# Changing an antibody Fv against a bacterial microcompartment protein

The target is a bacterial microcompartment protein homohexamer.

Target sequence: MVETKGLTAAIEAADAMVKSANVLLVGYERIGSGTVTVIVRGDVGAVKAATDAGAAAARHVGEVKAVRHSPPPYRC

Starting heavy and light chains, each numbered sequentially: VH: EVQLQQSGPELEKPGASVKISCMASGYDFDLGEMNWVKQSNGKSLEWIGNIHPVRGHARYNQKFKDKATLTVDKSSSTAYMQLKSLTSEDSAVYYCARIDLSGLGTSALDYWGQGTSVTVSS VL: DIVMTQSPATLSVTPGDRVSLSCRASQSISSYLHWYQQKSHESPRLLIKYASESVIPSRFSGSGSGSDFTLSINSVEPEDVGVYYCQNFQSLPLTFGSGTKLEIK

This is the structural model for those sequences.
Amino acid sequence: MVETKGLTAAIEAADAMVKSANVLLVGYERIGSGTVTVIVRGDVGAVKAATDAGAAAARHVGEVKAVRHSPPPYRC
Amino acid sequence: EVQLQQSGPELEKPGASVKISCMASGYDFDLGEMNWVKQSNGKSLEWIGNIHPVRGHARYNQKFKDKATLTVDKSSSTAYMQLKSLTSEDSAVYYCARIDLSGLGTSALDYWGQGTSVTVSS
Amino acid sequence: DIVMTQSPATLSVTPGDRVSLSCRASQSISSYLHWYQQKSHESPRLLIKYASESVIPSRFSGSGSGSDFTLSINSVEPEDVGVYYCQNFQSLPLTFGSGTKLEIK
């Protein structure tokens, strides 16, 4: 996942993620103070490629606060 | 309130192209991912691909990557699917369907268009 | 691609019956499965998401994880006639089962 300051940077990250790798875009989560998280799901290699591309794209538009390559916890 | 309105039925000859529209309303178009599904023989469902609305990046099922082209027009909140080089095997009902991206959803196709029938005559 | 196998192809029942529809994935998909209902001349409608989360409180319930999943209908009513599809969403391409047609005797 890629964590950004604001929704605009998160949307740019998501666009780059889906363009660069075969991942499933899960969605955007607002976690407070204007911080937005973009979450993708897929195999380890695809997730890594996507999050690297997404973080790079987001940095051109705004602030990247965190980048994580681990699969997120299952959601129920 | 979320609605997906598709264009009307198409009757075409082999070798022609057709472009189906799906006009979305009732949600922020940038926070929905548009998917397309083919229904053959009134039962068989196949995912064709999806399109991310912000810059119009599409991803395709490999079976359809040389058949379908997905685009969007954000100003009208409309998604399009073009099918080229039509054959009788392309005769089907085609649906657009949305995945909600506003929050951590389950990637479900929660709203569907009414379907567009495409008939390719011999 | 993940193949989704549904059984039976057709299920003929009497109103009031409790029924179960089977869906099997060709590999583990955890709980990344949805169920849809399609009535005659209508678009598919989301019934169950994430294997067991009902979209509306109803007679429909979902269970299972991994590769074996079940849609249960507590007490079948005439308006439940239609085709039921399971759908993988663990990975792309998204794939559907062949459907189970529910009909009244």
């Amino acid at each position: 996942m890629v964590e950004t300051k604001g929704l605009t940077a998160a949307i740019e990250a998501a666009d780059a993620m889906v363009k660069s790798a075969n991942v499933l875009l899960v969605g955007y989560e607002r976690i407070g103070s204007g911080t937005v998280t973009v979450i993708v799901r897929g195999d380890v290699g695809a997730v890594k490629a996507a999050t690297d591309a997404g973080a790079a794209a987001a940095r051109h538009v705004g602030e990247v606060k965190a980048v994580r390559h681990s699969p997120p916890p299952y959601r129920c | 309130e979320v609605q997906l309105q598709q264009s009307g039925p198409e009757l075409e000859k082999p070798g022609a192209s057709v472009k189906i529209s799906c006009m979305a309303s009732g949600y922020d178009f940038d926070l929905g991912e548009m998917n397309w599904v083919k229904q053959s023989n009134g039962k068989s469902l196949e995912w064709i691909g999806n399109i991310h609305p912000v810059r119009g990046h599409a991803r395709y099922n490999q079976k359809f990557k040389d058949k379908a082209t997905l685009t969007v027009d954000k100003s009208s909140s409309t998604a399009y699917m073009q099918l080229k080089s039509l054959t009788s095997e392309d005769s089907a009902v085609y649906y657009c369907a949305r995945i909600d991206l506003s929050g951590l959803g389950t990637s479900a196709l929660d709203y569907w268009g009414q379907g567009t029938s495409v008939t390719v005559s011999s | 691609d993940i193949v989704m196998t549904q059984s039976p192809a057709t299920l003929s029942v009497t109103p009031g019956d409790r029924v179960s529809l089977s869906c099997r994935a060709s590999q583990s998909i955890s709980s990344y499965l949805h169920w849809y209902q399609q009535k005659s001349h209508e678009s598919p409608r989301l019934l169950i998401k994430y294997a067991s989360e009902s979209v509306i409180p109803s007679r429909f319930s979902g269970s299972g994880s991994g590769s074996d999943f079940t849609l249960s209908i507590n007490s079948v009513e005439p308006e439940d006639v239609g085709v039921y599809y399971c759908q993988n969403f663990q990975s792309l391409p998204l794939t559907f089962g062949s459907g189970t047609k529910l009909e009244i005797k």

Every structure and outcome here comes from computed predictions, not from measurements.

(1) Heavy-chain Arg59Phe is predicted to make the antibody bind worse than the starting design. The change replaces a flexible, positive side chain in CDR-H2 with a nonpolar ring. Neither design settles into a reliable position on the target, so there are no contacts to explain the drop. The start remains the running best.

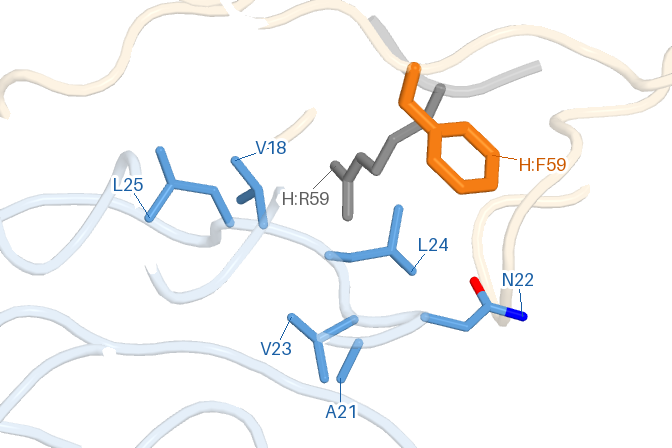
Heavy-chain Arg59Phe near target Val18, Val23 and Leu24, with the old side chain gray, the new one orange and target residues blue. Throughout, dashed lines are the polar contacts of just the one model drawn; the text follows the consensus of the predictions, so the two can differ.

(2) The sequence containing heavy-chain Arg59Trp and Ser102Glu is expected to bind more loosely than the running best. It puts a larger ring in CDR-H2 and a negative charge in CDR-H3. Its placement is again uncertain, and the two effects cannot be separated. Neither change is kept.

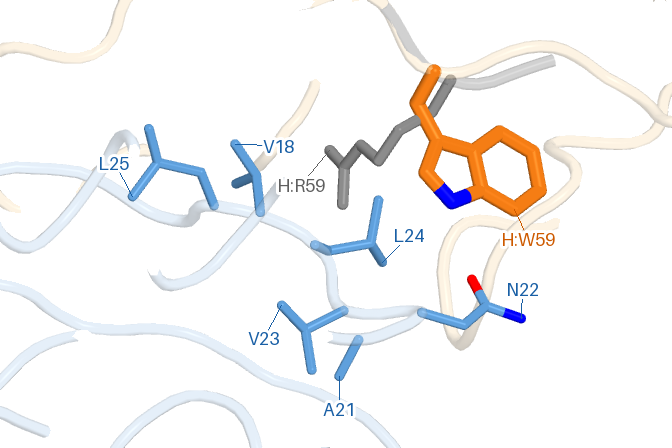
Heavy-chain Arg59Trp near target Val18, Val23 and Leu24.

(3) Carrying heavy-chain Leu31Tyr and Leu101Ile with light-chain Leu92Phe, the antibody is impaired in predicted binding. Leucines in three different loops give way to aromatic or beta-branched side chains. With no dependable model of the complex, we cannot say which matters, and the start stays in place.

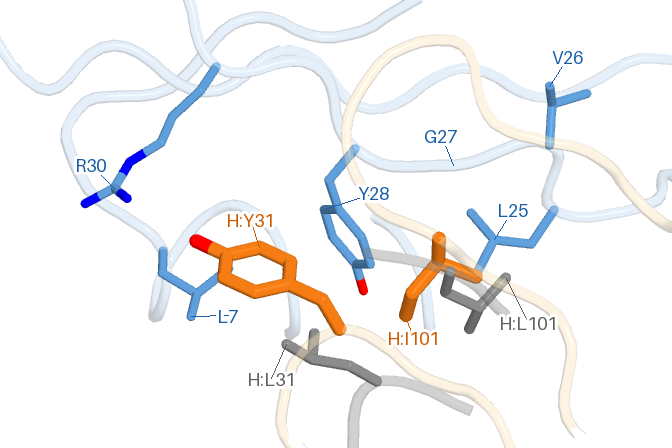
Heavy-chain Leu101Ile and Leu31Tyr near target Leu7, Leu25 and Tyr28.

(4) Following heavy-chain His57Tyr and light-chain Phe89Ile, the antibody is expected to bind more tightly. A well-defined complex now appears. Heavy-chain Tyr57, in CDR-H2, rests against Val18 and Lys19 on a target helix, where a broad ring can cover both the valine and the lysine's hydrocarbon stem. In CDR-L3, the backbone of light-chain Ile89 hydrogen-bonds to target Arg41. Either change could be responsible, and both enter the running best.

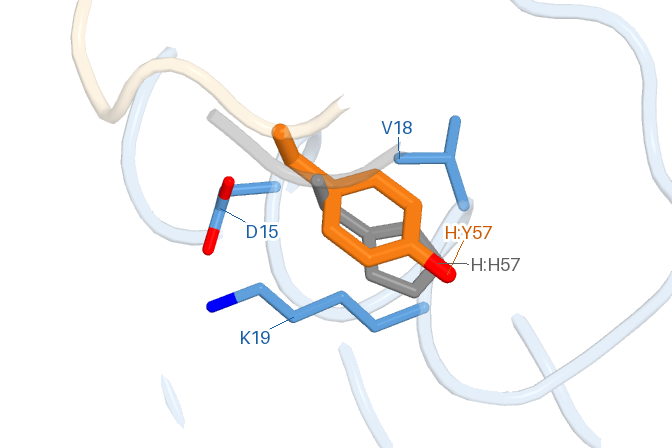
Heavy-chain His57Tyr beside target Asp15, Val18 and Lys19.

(5) With heavy-chain Gly103Pro and light-chain Tyr32Pro and Tyr50Gln, affinity is estimated to be lower than that of the running best. Previously, heavy-chain Gly103 paired backbone to backbone with target Tyr28, light-chain Tyr32 lay against target Arg41 and Pro73, and light-chain Tyr50 only grazed Arg41. The mutant has no reliable placement and is dropped. Proline restricts the backbone and lacks an amide hydrogen, so it could plausibly disturb either loop.

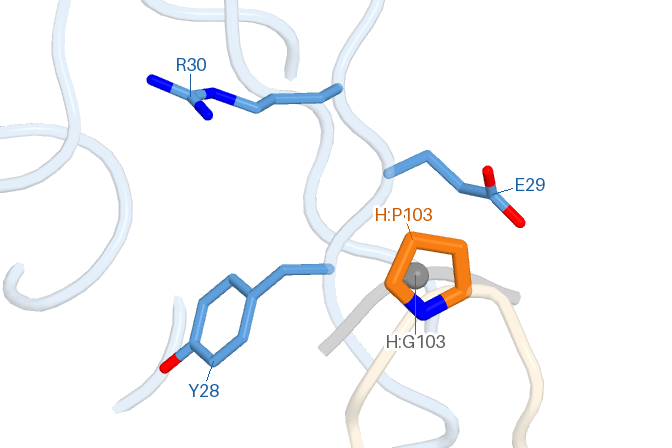
Heavy-chain Gly103Pro near target Tyr28, Glu29 and Arg30.

(6) Computationally, the mutant carrying heavy-chain Tyr57Trp, Gly103Ser and Leu104Lys binds comparably to the running best. Trp57 still covers target Val18 and Lys19 and adds a hydrogen bond to the Val18 backbone. Ser103 preserves the backbone pairing with target Tyr28, while Lys104 gives up the leucine's contact with target Glu29 and forms no stable salt bridge in return. Light-chain Gln90 also gains a backbone hydrogen bond to target Arg41. Gains and losses may cancel, and the running best stands.

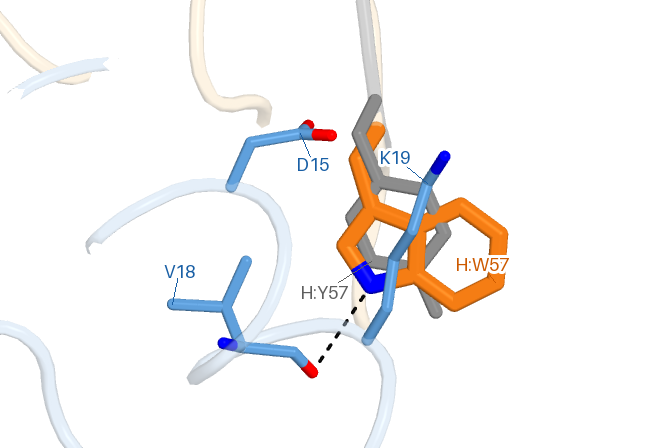
Heavy-chain Tyr57Trp beside target Asp15, Val18 and Lys19.

(7) Heavy-chain Arg59Trp and Gly105Phe, together with light-chain Tyr32Glu, make predicted binding far worse. In the running best, heavy-chain Arg59 touches target Val18 and hydrogen-bonds to the backbone of Val23, heavy-chain Gly105 brushes target Val26, and light-chain Tyr32 leans on target Arg41 and Pro73. The mutant cannot be placed with confidence and is discarded. Crowding by the new rings and loss of the tyrosine's flat surface are both possible causes.

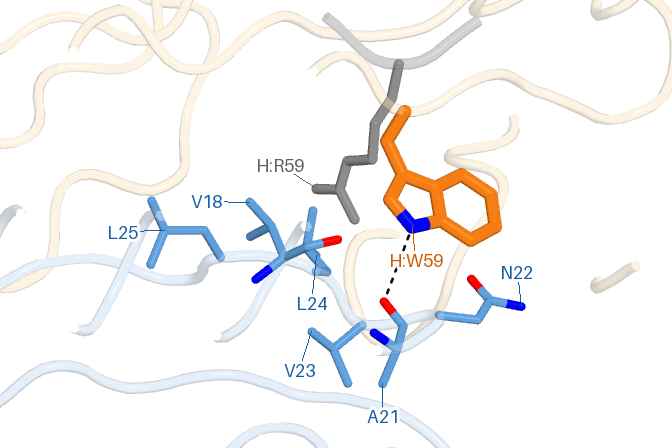
Heavy-chain Arg59Trp near target Val18, Val23 and Leu25.

(8) The sequence containing heavy-chain Tyr57Gly and light-chain Ile89Leu and Leu94Phe is modelled as binding more loosely. Glycine removes the ring that covered target Val18 and Lys19, a plausible cost. However, light-chain Ile89 was also bonded to target Arg41, and Leu94 lightly touched target Leu24. With the complex now ill-defined, the cause stays open, and nothing is carried forward.

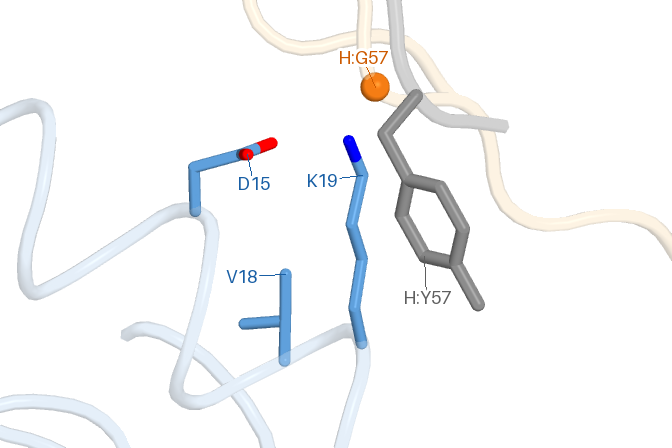
Heavy-chain Tyr57Gly beside target Asp15, Val18 and Lys19.

(9) Carrying heavy-chain His52Phe, the antibody is improved in predicted binding. This CDR-H2 histidine hydrogen-bonded to target Tyr28, whereas phenylalanine nestles against target Val18 and Leu25, between helix and strand. Heavy-chain Arg59 loses its own contact with Val18. Because the change comes alone, it earns the credit, and we can infer that covering this hydrophobic patch outweighs the lost hydrogen bond. Phe52 joins the running best.

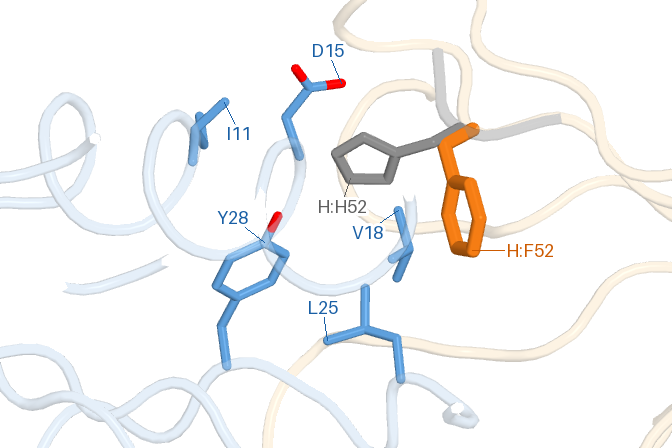
Heavy-chain His52Phe among target Val18, Leu25 and Tyr28.

(10) Following heavy-chain Gly32Ser and Ser107Gln, the antibody is predicted to bind more tightly. Position 32, in CDR-H1, has no lasting target contact before or after. In CDR-H3, Gln107 keeps the serine's hydrogen bond to target Arg41, and its longer side chain also lies against Val26 and Arg41. Heavy-chain Arg55 gains a salt bridge to target Asp15. Glutamine's reach is the more visible explanation, though Ser32 could act indirectly. Both changes are kept.

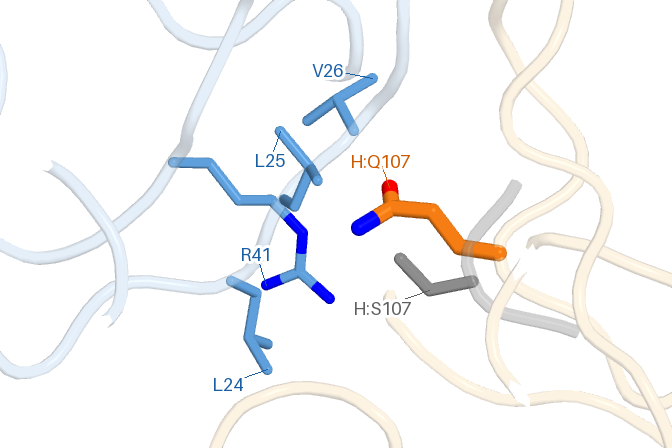
Heavy-chain Ser107Gln beside target Leu24, Val26 and Arg41.

(11) The affinity of the heavy-chain Leu31Asn and Tyr57Met mutant is estimated to be far below that of the running best. Leu31 sat against target Leu7 and Tyr28, and Tyr57 against Val18 and Lys19. A small amide and a flexible chain probably cover these surfaces less well, but the mutant's placement is too uncertain to check. Both changes are dropped.

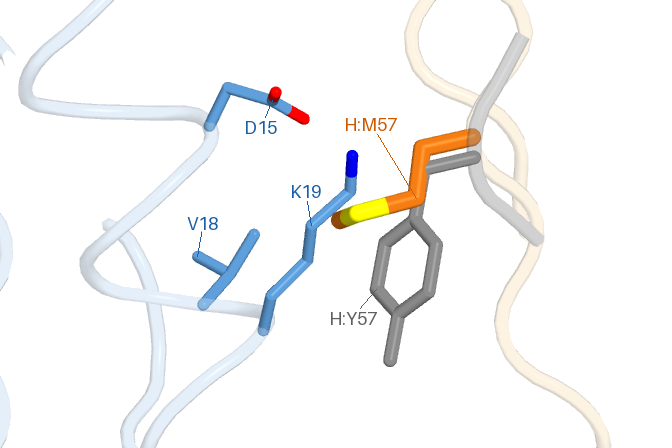
Heavy-chain Tyr57Met beside target Asp15, Val18 and Lys19.

(12) Computationally, the antibody carrying heavy-chain Glu33Tyr and light-chain Leu92Asp binds much less favorably than the running best. Heavy-chain Glu33 only skimmed target Leu25, while light-chain Leu92 rested on target Leu24. No trustworthy complex remains. Aspartate is a poor partner for a leucine, and tyrosine may be too bulky at position 33, but neither idea is tested alone. The running best is unchanged.

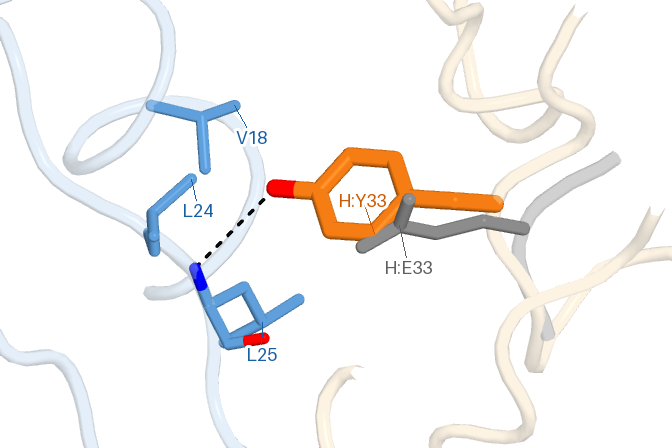
Heavy-chain Glu33Tyr near target Val18, Leu24 and Leu25.

(13) Heavy-chain Tyr57Phe and Leu101Asn, with light-chain Glu53Ser, make predicted binding worse. Phe57 retains the contacts with target Val18 and Lys19. Asn101 keeps its backbone bond to target Tyr28 and still touches Leu25 and Tyr28, but no longer Gly27. Light-chain position 53 loses a faint contact with target Arg75. Elsewhere, heavy-chain Arg55 loses its bridge to target Asp15, and Gln107 trades contact with target Val26 for a hydrogen bond to the Leu25 backbone. A polar side chain on a largely hydrophobic surface at 101 is one plausible cost. None of the changes is kept.

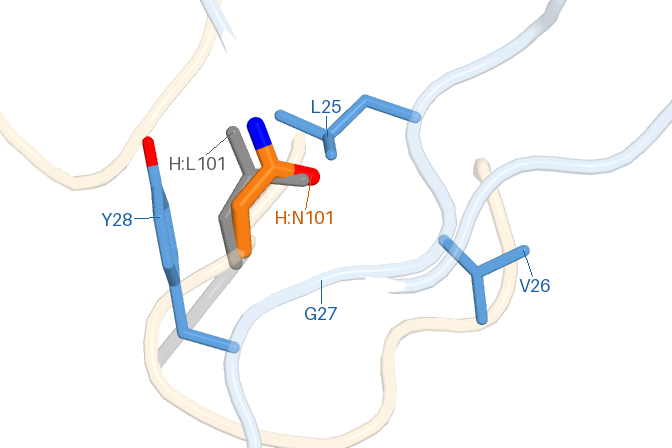
Heavy-chain Leu101Asn along target Leu25, Gly27 and Tyr28.

(14) The sequence containing light-chain Gln90Tyr is predicted to bind about as tightly as the running best. Both residues hydrogen-bond to target Arg41 through their backbone, which may explain why the side chain matters little. The running best keeps Gln90.

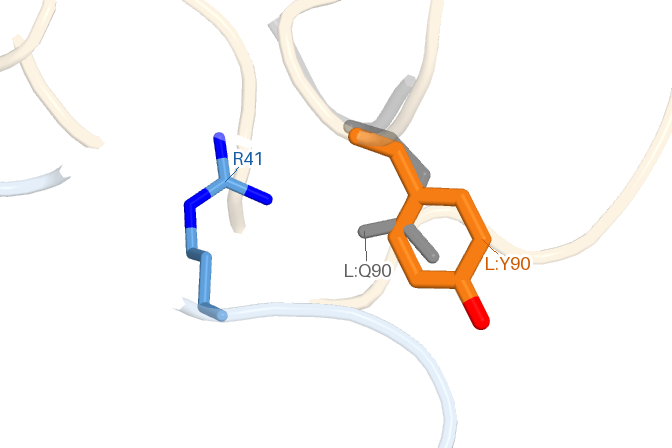
Light-chain Gln90Tyr beside target Arg41.

(15) Carrying heavy-chain Arg59His, the antibody is impaired in predicted binding. Arginine reached the backbone of target Val23, in a loop. The shorter histidine instead touches Val18 and hydrogen-bonds to its backbone, and heavy-chain Arg55 loses its bridge to target Asp15. Phenylalanine and tryptophan mutants also fared worse, suggesting that this position prefers a long, flexible, positive side chain to a ring. Arg59 stays.

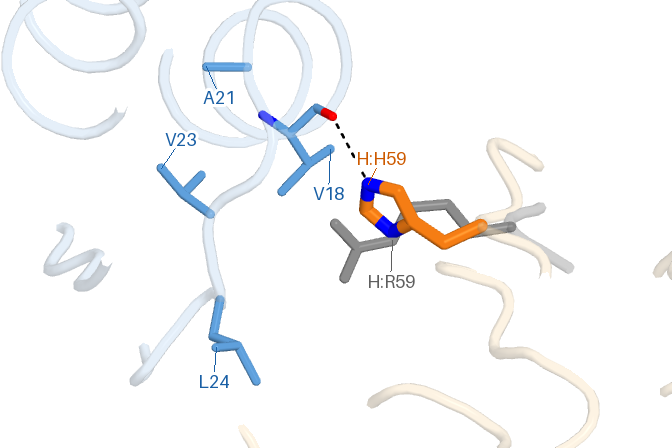
Heavy-chain Arg59His near target Val18, Ala21 and Val23.

(16) Following heavy-chain Arg55Lys and light-chain Tyr50Val and Gln90Tyr, the antibody is expected to bind more tightly. Arg55 formed salt bridges with target Glu12 and Asp15; Lys55 keeps only the Glu12 bridge, though it still touches Asp15. Light-chain position 50 has no steady contact either way, and Tyr90 retains the backbone bond to target Arg41. Heavy-chain Gln107 again swaps its Val26 contact for a bond to the target's Leu25 backbone. These contacts do not readily explain the gain. Gln90Tyr alone made little difference, which points to the other changes or their combination. All three are kept.

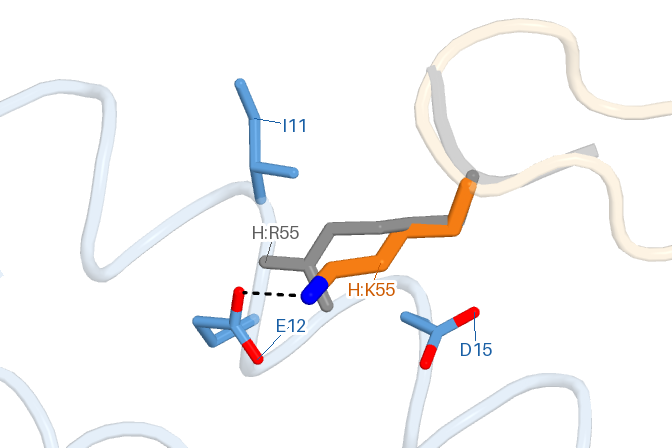
Heavy-chain Arg55Lys beside target Ile11, Glu12 and Asp15.

This last mutant is the overall best, with a confidently modelled interface and far better predicted binding than the start. It carries heavy-chain Gly32Ser, His52Phe, Arg55Lys, His57Tyr and Ser107Gln, and light-chain Tyr50Val, Phe89Ile and Gln90Tyr.

Final sequences: VH: EVQLQQSGPELEKPGASVKISCMASGYDFDLSEMNWVKQSNGKSLEWIGNIFPVKGYARYNQKFKDKATLTVDKSSSTAYMQLKSLTSEDSAVYYCARIDLSGLGTQALDYWGQGTSVTVSS VL: DIVMTQSPATLSVTPGDRVSLSCRASQSISSYLHWYQQKSHESPRLLIKVASESVIPSRFSGSGSGSDFTLSINSVEPEDVGVYYCQNIYSLPLTFGSGTKLEIK

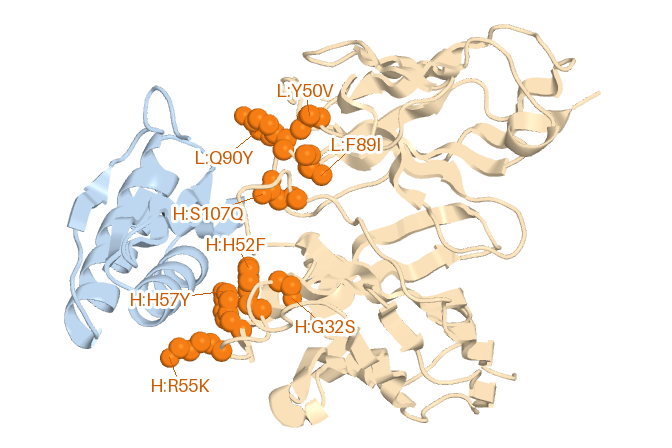
The whole final complex, with the target pale blue, the antibody pale orange and side chains that differ from the start as orange spheres.

Against the target's helical face, the predictions favor hydrophobic cover with polar residues at its edges. Heavy-chain Phe52 on target Val18 and Leu25 is the clearest single gain. A large aromatic at heavy-chain 57 covers Val18 and Lys19, heavy-chain Val54 meets Ile11, and Leu31 meets Leu7 and Tyr28. A positive side chain at heavy-chain 55 pairs with Glu12, and Arg59 reaches the Val23 backbone.

Along the target's strand, the models favor backbone pairing, from heavy-chain Leu101 and Gly103 to Tyr28 and from Gly105 to Val26. The leucines at heavy-chain 101 and 104 and light-chain 92 supply nonpolar contact, the last against target Leu24. Target Arg41 is held by heavy-chain Gln107, the ring of light-chain Tyr32 and the backbone of light-chain 89 and 90.

The predictions disfavor rings at heavy-chain 59. More tentatively, since these changes came in groups, they argue against proline or a bulky ring at heavy-chain 103 and 105 respectively, against removing the rings at heavy-chain 57 or light-chain 32, and against polar replacements for heavy-chain Leu31, heavy-chain Leu101 or light-chain Leu92.